# An antibody interface across the loop and helix surface of Pcc1

The binder covers a surface of Pcc1, an Asgard group protein annotated as a transcription factor, where a polar, charged loop adjoins a helical face. It is an antibody Fv whose heavy chain mainly meets the loop and whose light chain extends over the helix. All structures and effects described here come from computation, and none has been measured experimentally.

Target sequence: MPIHKKQSGPIISCQANLELDFENSTTAQLVLEALLPESDSIPSDRAIATLSAKGSILSIDITASDLTALRASMNSYLAWASSCQRALELLDASP

Starting Fv: VH: EVQLQQSGPELVQPGASVKISCKTSGYDFTPYYSHWVKQSHGKSLEWIGGIKVKNDKTSYKQSFKDKATLTVDKSSSTAYMELNSLTSEDSAVYYCATYDFLYWGQGTLVTVSA VL: DILLTQSPAILSVSPGERVSFSCRASQSVLENLHWFQQRINGSPRLLIEYADVRLSGIPSRFSGSGSGTDFTLTINSVESEDIADYYCQQLFRYPLTFGSGTKLEIK

A model of the two together, with the target as the first chain:
């Protein structure tokens, strides 16, 4: 659902809430700390994310100016969280 | 209709400064970065930096931190870039762009003559 | 810095042919890769955002594909007004970077 470009800019706001359960609070907090620097480094300002962790759940609240930007932002956070989890699993799987 | 209108061409001497303007019409871009891009003759595009008025955030490519100064005037919807201590290497077309590069100005030719 | 390598530097094709432009990123940008057209004496024009989303008003003969590090812009049937330089750009990490461009010539 793209923004109607004839209005010369976004008036519409799209939101998504991602909740990722890492099964313990230590992992959730570690993923949060890894993702905060990444969220500050994304240059696009068509999507803004707020990250927090409570218990084992990482919450990512995204507001975007259009559905394309929302989808791209969601995909980025899911990919980064997945990478963080794999990295933590490798550390735990030491021989 | 969104338009970014840049100031006209500049012919300047080495060592001088130039200030390029980029006036936005069609809606308020202050929530978004206004970006500046350099294109030397026959060369690719090089990002200089961006400025977002609403939260006073600026970002510069490291090589331009001492060359370019980005400012905005919210009341006139105009972004500015000042280039200092000009040399022949600064001769280029300079573009402003906003809304993640969906909208571009027409470009401003800066020529630094010896 | 994320380097974007475009190949080839020049594409020369006949009208009606299918043509593809390659852009390779030095590290993953996920889908944060955008394509621009620049006609002679013109400003860059955004064609494709987020790897494969065509902007409103862009002819359907343009399409984009790829993710991560390897991206392709395709013109299904080239027309004479497509003579231009084509650039990829990442909007994933500062500093923002553009590819070196591919020039499309029509014979």
């Amino acid at each position: 659902m793209p923004i109607h470009k004839k209005q010369s800019g976004p008036i519409i706001s799209c939101q998504a809430n991602l909740e990722l359960d890492f099964e313990n609070s230590t992992t959730a907090q570690l993923v949060l700390e890894a993702l905060l620097p990444e969220s500050d480094s994304i240059p696009s300002d068509r999507a803004i994310a707020t990250l927090s962790a409570k218990g084992s759940i990482l919450s990512i609240d995204i507001t975007a100016s259009d559905l394309t930007a929302l989808r791209a932002s969601m995909n980025s956070y899911l990919a980064w969280a997945s990478s963080c989890q794999r990295a933590l699993e490798l550390l735990d799987a030491s021989p | 209709e969104v338009q970014l209108q840049q100031s006209g061409p500049e012919l300047v001497q080495p060592g001088a400064s130039v200030k390029i303007s980029c006036k936005t019409s069609g809606y308020d871009f202050t929530p978004y970065y206004s970006h500046w891009v350099k294109q030397s003759h026959g060369k690719s595009l090089e990002w200089i930096g961006g400025i977002k008025v609403k939260n006073d955030k600026t970002s510069y490519k490291q090589s331009f931190k001492d060359k370019a100064t980005l400012t905005v005037d919210k009341s006139s919807s105009t972004a500015y870039m000042e280039l200092n201590s000009l040399t022949s290497e600064d001769s280029a077309v300079y573009y402003c762009a906003t809304y993640d590069f969906l909208y571009w100005g027409q470009g401003t030719l800066v020529t630094v003559s010896a | 810095d994320i380097l974007l390598t475009q190949s080839p530097a020049i594409l020369s094709v006949s009208p009606g042919e299918r043509v593809s432009f390659s852009c390779r990123a030095s590290q993953s940008v996920l889908e944060n890769l955008h394509w621009f057209q620049q006609r002679i004496n013109g400003s860059p024009r955004l064609l494709i955002e987020y790897a494969d989303v065509r902007l409103s008003g862009i002819p359907s003969r343009f399409s984009g594909s790829g993710s991560g590090t390897d991206f392709t812009l395709t013109i299904n049937s080239v027309e004479s007004e497509d003579i231009a330089d084509y650039y990829c750009q990442q909007l994933f990490r500062y500093p923002l970077t553009f590819g070196s461009g591919t020039k499309l010539e029509i014979k």

Numbering is sequential along each chain and follows no antibody scheme. Each candidate is compared with the parent sequence, the best design up to that point.

## CDR-H3 and the target loop

The first candidate combines heavy-chain D100E with light-chain E31L. Heavy-chain Asp100 hydrogen-bonds to target Ser44 and lies against Arg46, close to the like-charged Asp45; light-chain Glu31 touches target Ala72 and hydrogen-bonds to Asn75. The modelled interface improves, and this becomes the parent sequence. Glu100 adds a salt bridge to target Arg46 and hydrogen bonds to the backbone of Asp45 and Arg46, while Leu31 rests on Asn75. The longer acid probably reaches the loop better, though either substitution could contribute.

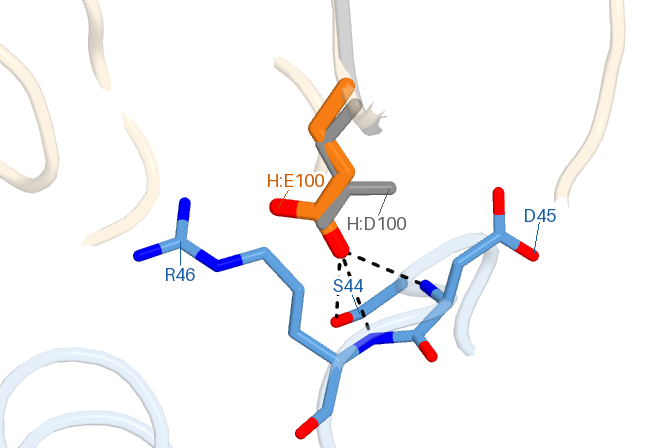
Heavy-chain D100E beside target Ser44, Asp45 and Arg46, with the old side chain gray, the new one orange and target residues blue. The close-ups each come from a single predicted structure, whose polar contacts are dashed; only those that persist from model to model count as bonds in the text.

Heavy-chain Y99Q/E100D shortens that acid again and replaces Tyr99, which lies against target Arg46 and hydrogen-bonds to Ser65. The predicted loss is large. No reliable binding arrangement emerges, perhaps because two neighbouring supports for the loop change together.

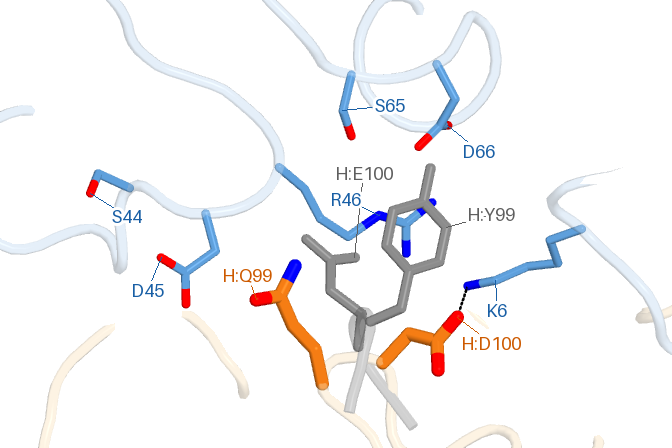
Heavy-chain Y99Q/E100D near target Ser44, Asp45, Arg46 and Ser65.

Heavy-chain Y99W/E100N with light-chain L31G alters the same pair and removes the side chain resting on target Asn75. Computed binding goes down sharply, and the Fv cannot be placed with confidence. Tryptophan is bulkier, asparagine uncharged and glycine more flexible, so several explanations are possible.

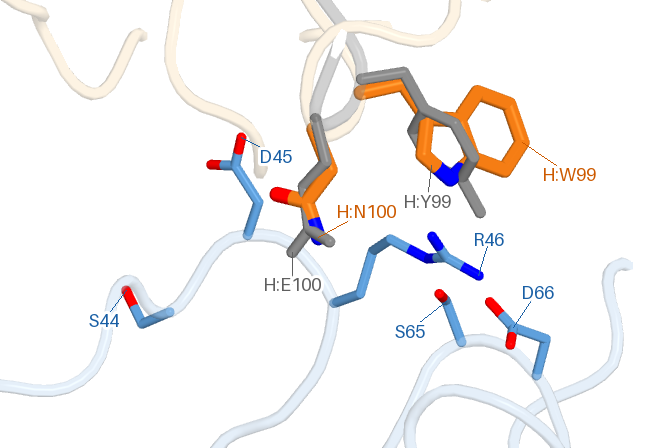
Heavy-chain Y99W/E100N near target Ser44, Asp45, Arg46 and Ser65.

Heavy-chain Y32N/Y99Q/Y103R replaces Tyr32, which touches target Asp45, along with Tyr99 and Tyr103, the latter having no persistent target contact. The candidate ranks far lower. Its placement is uncertain even with Glu100 retained, possibly because the aromatic rings help shape the binding loops.

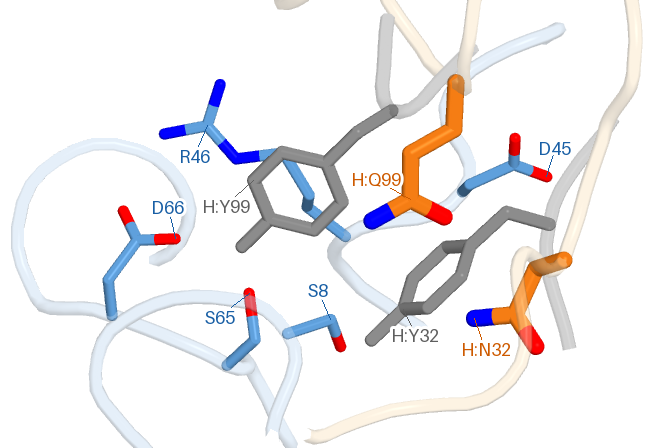
Heavy-chain Y32N/Y99Q, superimposed on the parent complex near target Asp45, Arg46 and Ser65.

Heavy-chain Y99E changes only the tyrosine that meets target Arg46 and Ser65. The modelled interface deteriorates severely, again leaving no dependable arrangement. An extra acid near target Asp45 and Asp66 may be unfavourable. Since candidates with glutamine or tryptophan here also lose, tyrosine's particular shape may matter as well.

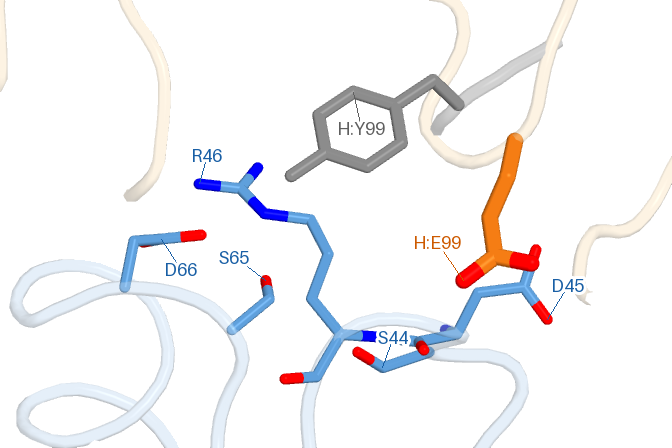
Heavy-chain Y99E, superimposed on the parent complex near target Asp45, Arg46, Ser65 and Asp66.

## CDR-L2 and the target helix

Light-chain Y50R/Y94L replaces Tyr50, which covers target Thr68 and Ala72 and makes a backbone hydrogen bond with Arg71, and Tyr94, which touches target Pro43. Computed binding goes down. Both new residues keep these contacts, but the Fv shifts and Arg50 sits near target Arg46. Repulsion between the arginines is a plausible contributor.

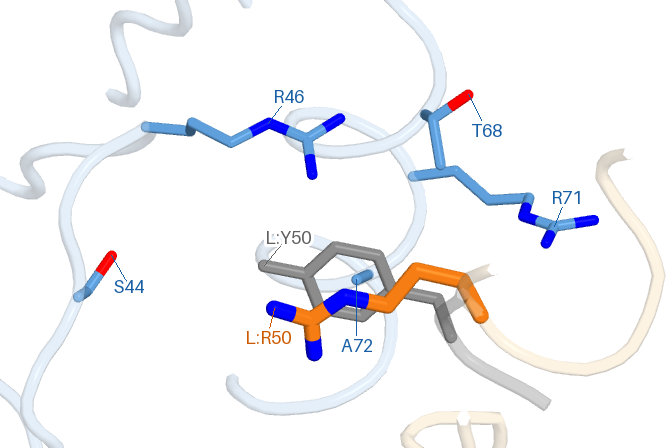
Light-chain Y50R among target Arg46, Thr68, Arg71 and Ala72.

Light-chain L31M/E49I/Y50F alters Leu31 on target Asn75, Tyr50 on the helix, and framework Glu49, which touches target Thr68 and forms a salt bridge with Arg46. A large predicted loss follows, with no well-defined complex. Isoleucine cannot pair with arginine and phenylalanine lacks a hydroxyl, so lost polar interactions may be responsible.

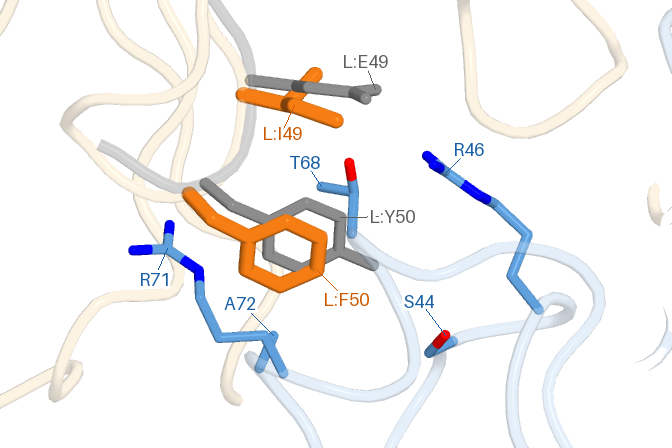
Light-chain E49I/Y50F, superimposed on the parent complex near target Arg46, Thr68, Arg71 and Ala72.

## CDR-H1 and CDR-L3 on either side of the loop

Heavy-chain D28T/Y32R is combined with light-chain Y94K. Asp28 has no stable target contact, Tyr32 touches target Asp45, and Tyr94 touches target Pro43. The candidate ranks much lower. Arg32 gains contacts with target Ser44 and Ile48, and Lys94 reaches Ser41, but the Fv shifts. Heavy-chain Tyr99 loses its contacts and heavy-chain Lys52 its salt bridge to target Asp45, so the new interactions appear to displace existing ones.

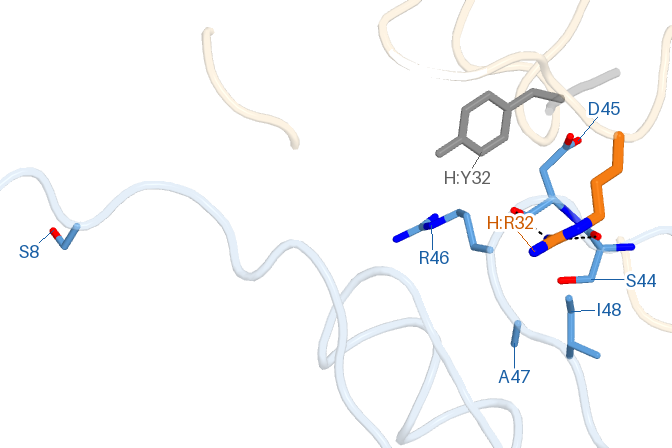
Heavy-chain Y32R near target Ser44, Asp45, Arg46 and Ile48.

Light-chain F92L exchanges the ring lying against target Trp80 for a branched aliphatic group. Computed binding is essentially unchanged, and the parent sequence stays. Leu92 still touches the tryptophan, suggesting that either hydrophobic side chain serves. The heavy-chain Lys52 salt bridge disappears here too, so its absence need not be costly.

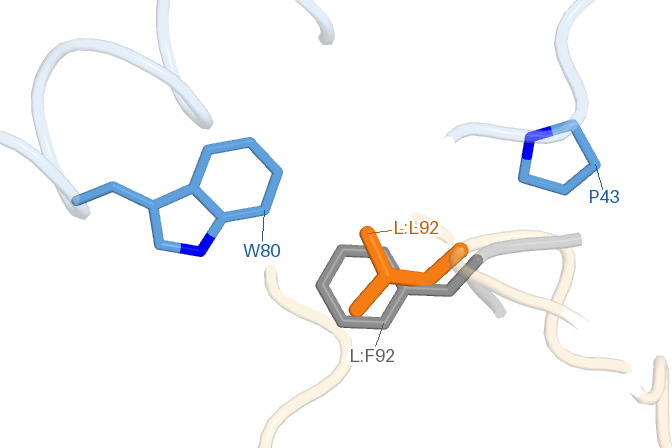
Light-chain F92L beside target Pro43 and Trp80.

## The light chain around target Arg71

Light-chain Y50S removes the ring covering target Thr68 and Ala72. The modelled interface deteriorates greatly. Ser50 retains the backbone hydrogen bond with target Arg71 but loses the packing, and the heavy-chain Lys52 salt bridge is absent. This single substitution suggests that the helix needs a broad side chain here, for which a hydroxyl alone cannot compensate.

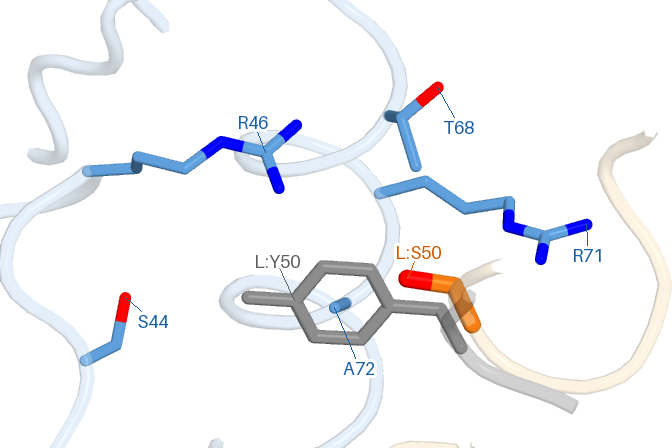
Light-chain Y50S facing target Thr68, Arg71 and Ala72.

Light-chain L31H/D52W changes Leu31, on target Asn75, and Asp52, which forms a salt bridge with target Arg71. The result is a predicted loss. His31 touches target Ala72 and Asn75, while Trp52 lies against Arg71 without balancing its charge. The light-chain Tyr50 backbone bond and heavy-chain Lys52 salt bridge also disappear. Added packing probably fails to repay the lost polar interactions.

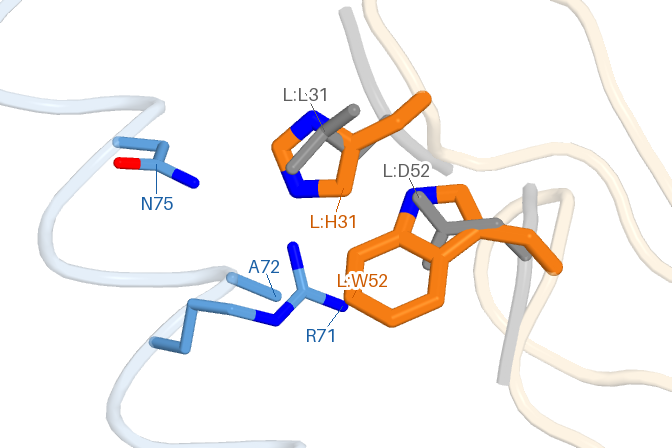
Light-chain L31H/D52W beside target Arg71, Ala72 and Asn75.

## CDR-H1 and target Asp45

Heavy-chain Y27D replaces a residue with no lasting target contact. The candidate ranks lower. Asp27 makes no lasting contact either, yet heavy-chain Lys52 loses its salt bridge and heavy-chain Tyr99 trades its bond to target Ser65 for a backbone bond with Asp45. The effect seems indirect, perhaps through the shape of CDR-H1.

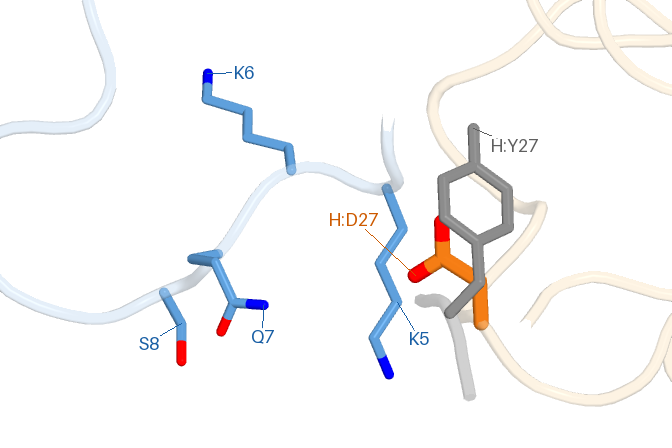
Heavy-chain Y27D near target Lys5, Lys6, Gln7 and Ser8.

Heavy-chain Y32R, now alone, replaces the ring against target Asp45. Computed binding goes down. Arg32 touches target Asp45 and Ile48 and makes a backbone hydrogen bond with Asp45, but no salt bridge. Heavy-chain Lys52 and Tyr99 again lose their bonds to target Asp45 and Ser65, respectively. An opposite charge nearby apparently offers little without suitable geometry.

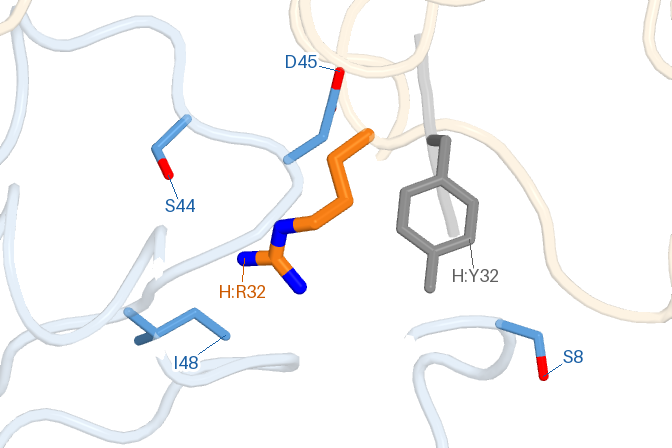
Heavy-chain Y32R near target Ser44, Asp45 and Ile48.

Heavy-chain P31K/Y33S is combined with light-chain L30I. Pro31 only grazes target Asp45, Tyr33 lies against it and makes a backbone hydrogen bond, and Leu30 touches target Ser76 and Ala79. There is a predicted gain, making this the parent sequence. Lys31 remains peripheral, while Ser33 keeps the backbone bond and adds a side-chain bond to target Asp45. Ile30 meets target Asn75 and Ser76, and light-chain Asn32 gains a hydrogen bond to Ser76, although heavy-chain Tyr99 loses its contacts. The added bonds may explain the gain, but no substitution can be credited individually.

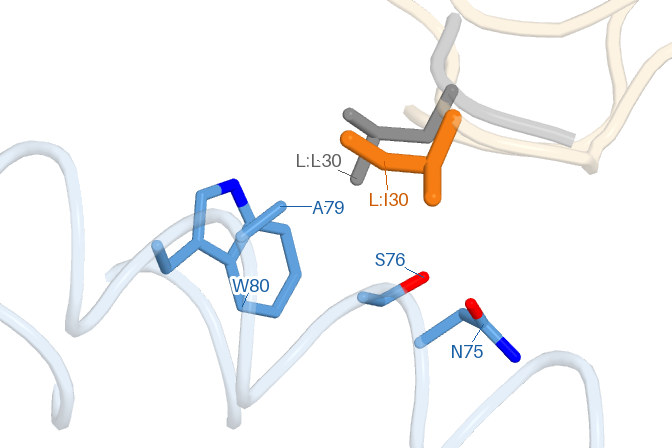
Light-chain L30I against target Asn75, Ser76, Ala79 and Trp80.

## The helical face and its junction with the loop

Light-chain I30T/Y50E replaces Ile30, on target Asn75 and Ser76, and Tyr50, which now hydrogen-bonds to target Ser44 as well as covering the helix. The predicted loss is substantial. Thr30 touches only target Asn75, and Glu50 keeps the helix contacts but loses the Ser44 bond. These more polar side chains probably fit the surface less well.

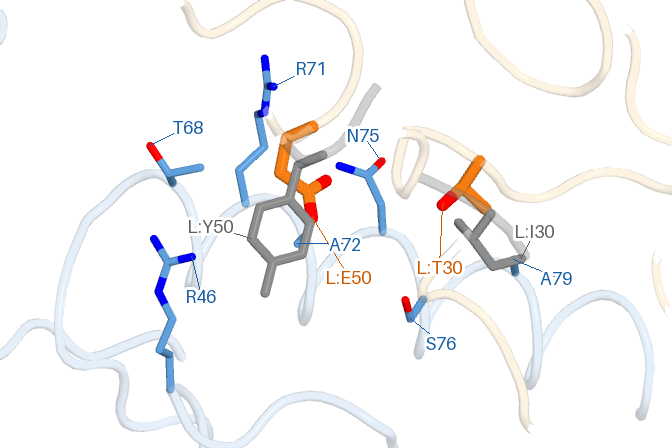
Light-chain I30T/Y50E along target Thr68, Arg71, Ala72, Asn75 and Ser76.

Light-chain F92L again replaces the ring against target Trp80, this time in the updated parent sequence. The modelled interface improves, and the substitution is carried forward. Leu92 touches the same tryptophan, so the contacts do not explain the gain. The contrast with its earlier neutral result suggests that the effect depends on the surrounding sequence.

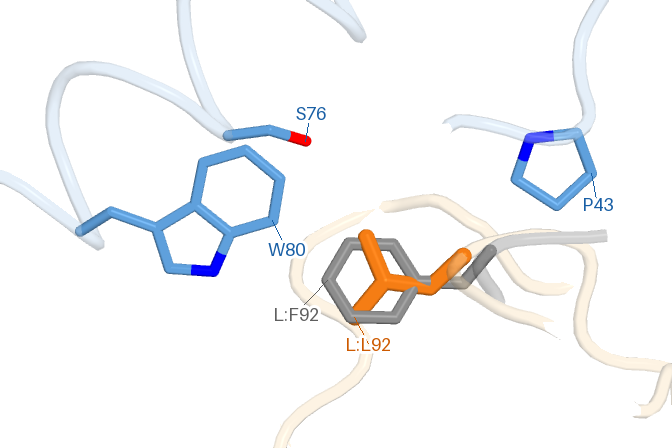
Light-chain F92L near target Pro43, Ser76 and Trp80.

Heavy-chain E100D with light-chain D52L changes Glu100, which binds the target loop backbone and pairs with Arg46, and Asp52, which pairs with target Arg71. Computed binding falls steeply. Asp100 keeps its bond to target Ser44 but loses the backbone bonds and salt bridge, and Leu52 makes no sustained contact. Removing a partner from both arginines probably accounts for the loss.

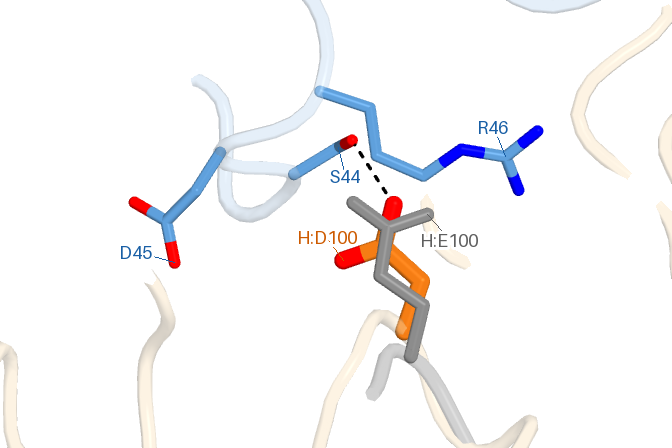
Heavy-chain E100D beside target Ser44, Asp45 and Arg46.

## What the Pcc1 surface asks of a binder

The best design carries heavy-chain P31K/Y33S/D100E and light-chain L30I/E31L/F92L. It ranks far higher than the starting Fv, and its interface is predicted with confidence.

Final Fv: VH: EVQLQQSGPELVQPGASVKISCKTSGYDFTKYSSHWVKQSHGKSLEWIGGIKVKNDKTSYKQSFKDKATLTVDKSSSTAYMELNSLTSEDSAVYYCATYEFLYWGQGTLVTVSA VL: DILLTQSPAILSVSPGERVSFSCRASQSVILNLHWFQQRINGSPRLLIEYADVRLSGIPSRFSGSGSGTDFTLTINSVESEDIADYYCQQLLRYPLTFGSGTKLEIK

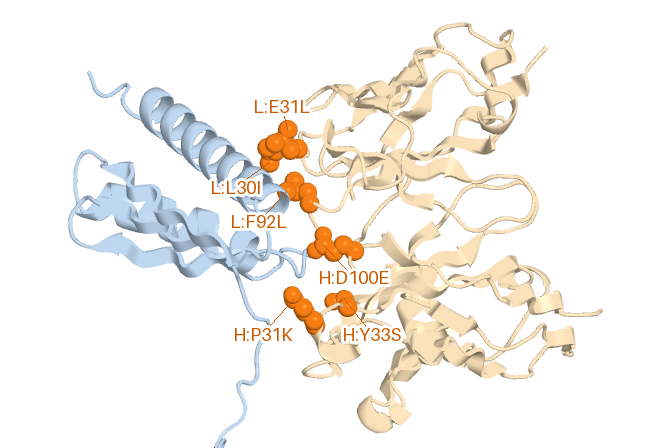
The final complex, with the target pale blue, the binder pale orange and side chains that differ from the start as orange spheres.

At the target loop, the predictions favor precisely placed polar groups. Heavy-chain Glu100 reaches Ser44, Arg46 and the loop backbone, with light-chain Glu49 also pairing with Arg46. Target Asp45 is met by a small hydrogen-bond donor, a ring and a positive charge: heavy-chain Ser33, Tyr32 and Lys52.

On the helix, they favor light-chain Tyr50 over target Thr68 and Ala72, with aliphatic side chains at light-chain positions 30, 31 and 92 covering the face from Arg71 to Trp80. Light-chain Asp52 and Arg93 complement target Arg71 and Glu38, while light-chain Tyr94 and Leu96 cover target Pro43. Many of these preferences rest on combined substitutions or on modelled contacts alone.

The predictions argue against shortening or removing the acids that face the target arginines, and against serine or a charged residue at light-chain position 50. They also disfavor arginine at heavy-chain position 32 and acids in place of heavy-chain Tyr27 or Tyr99, two tyrosines that may support the binding loops even without steady target contact.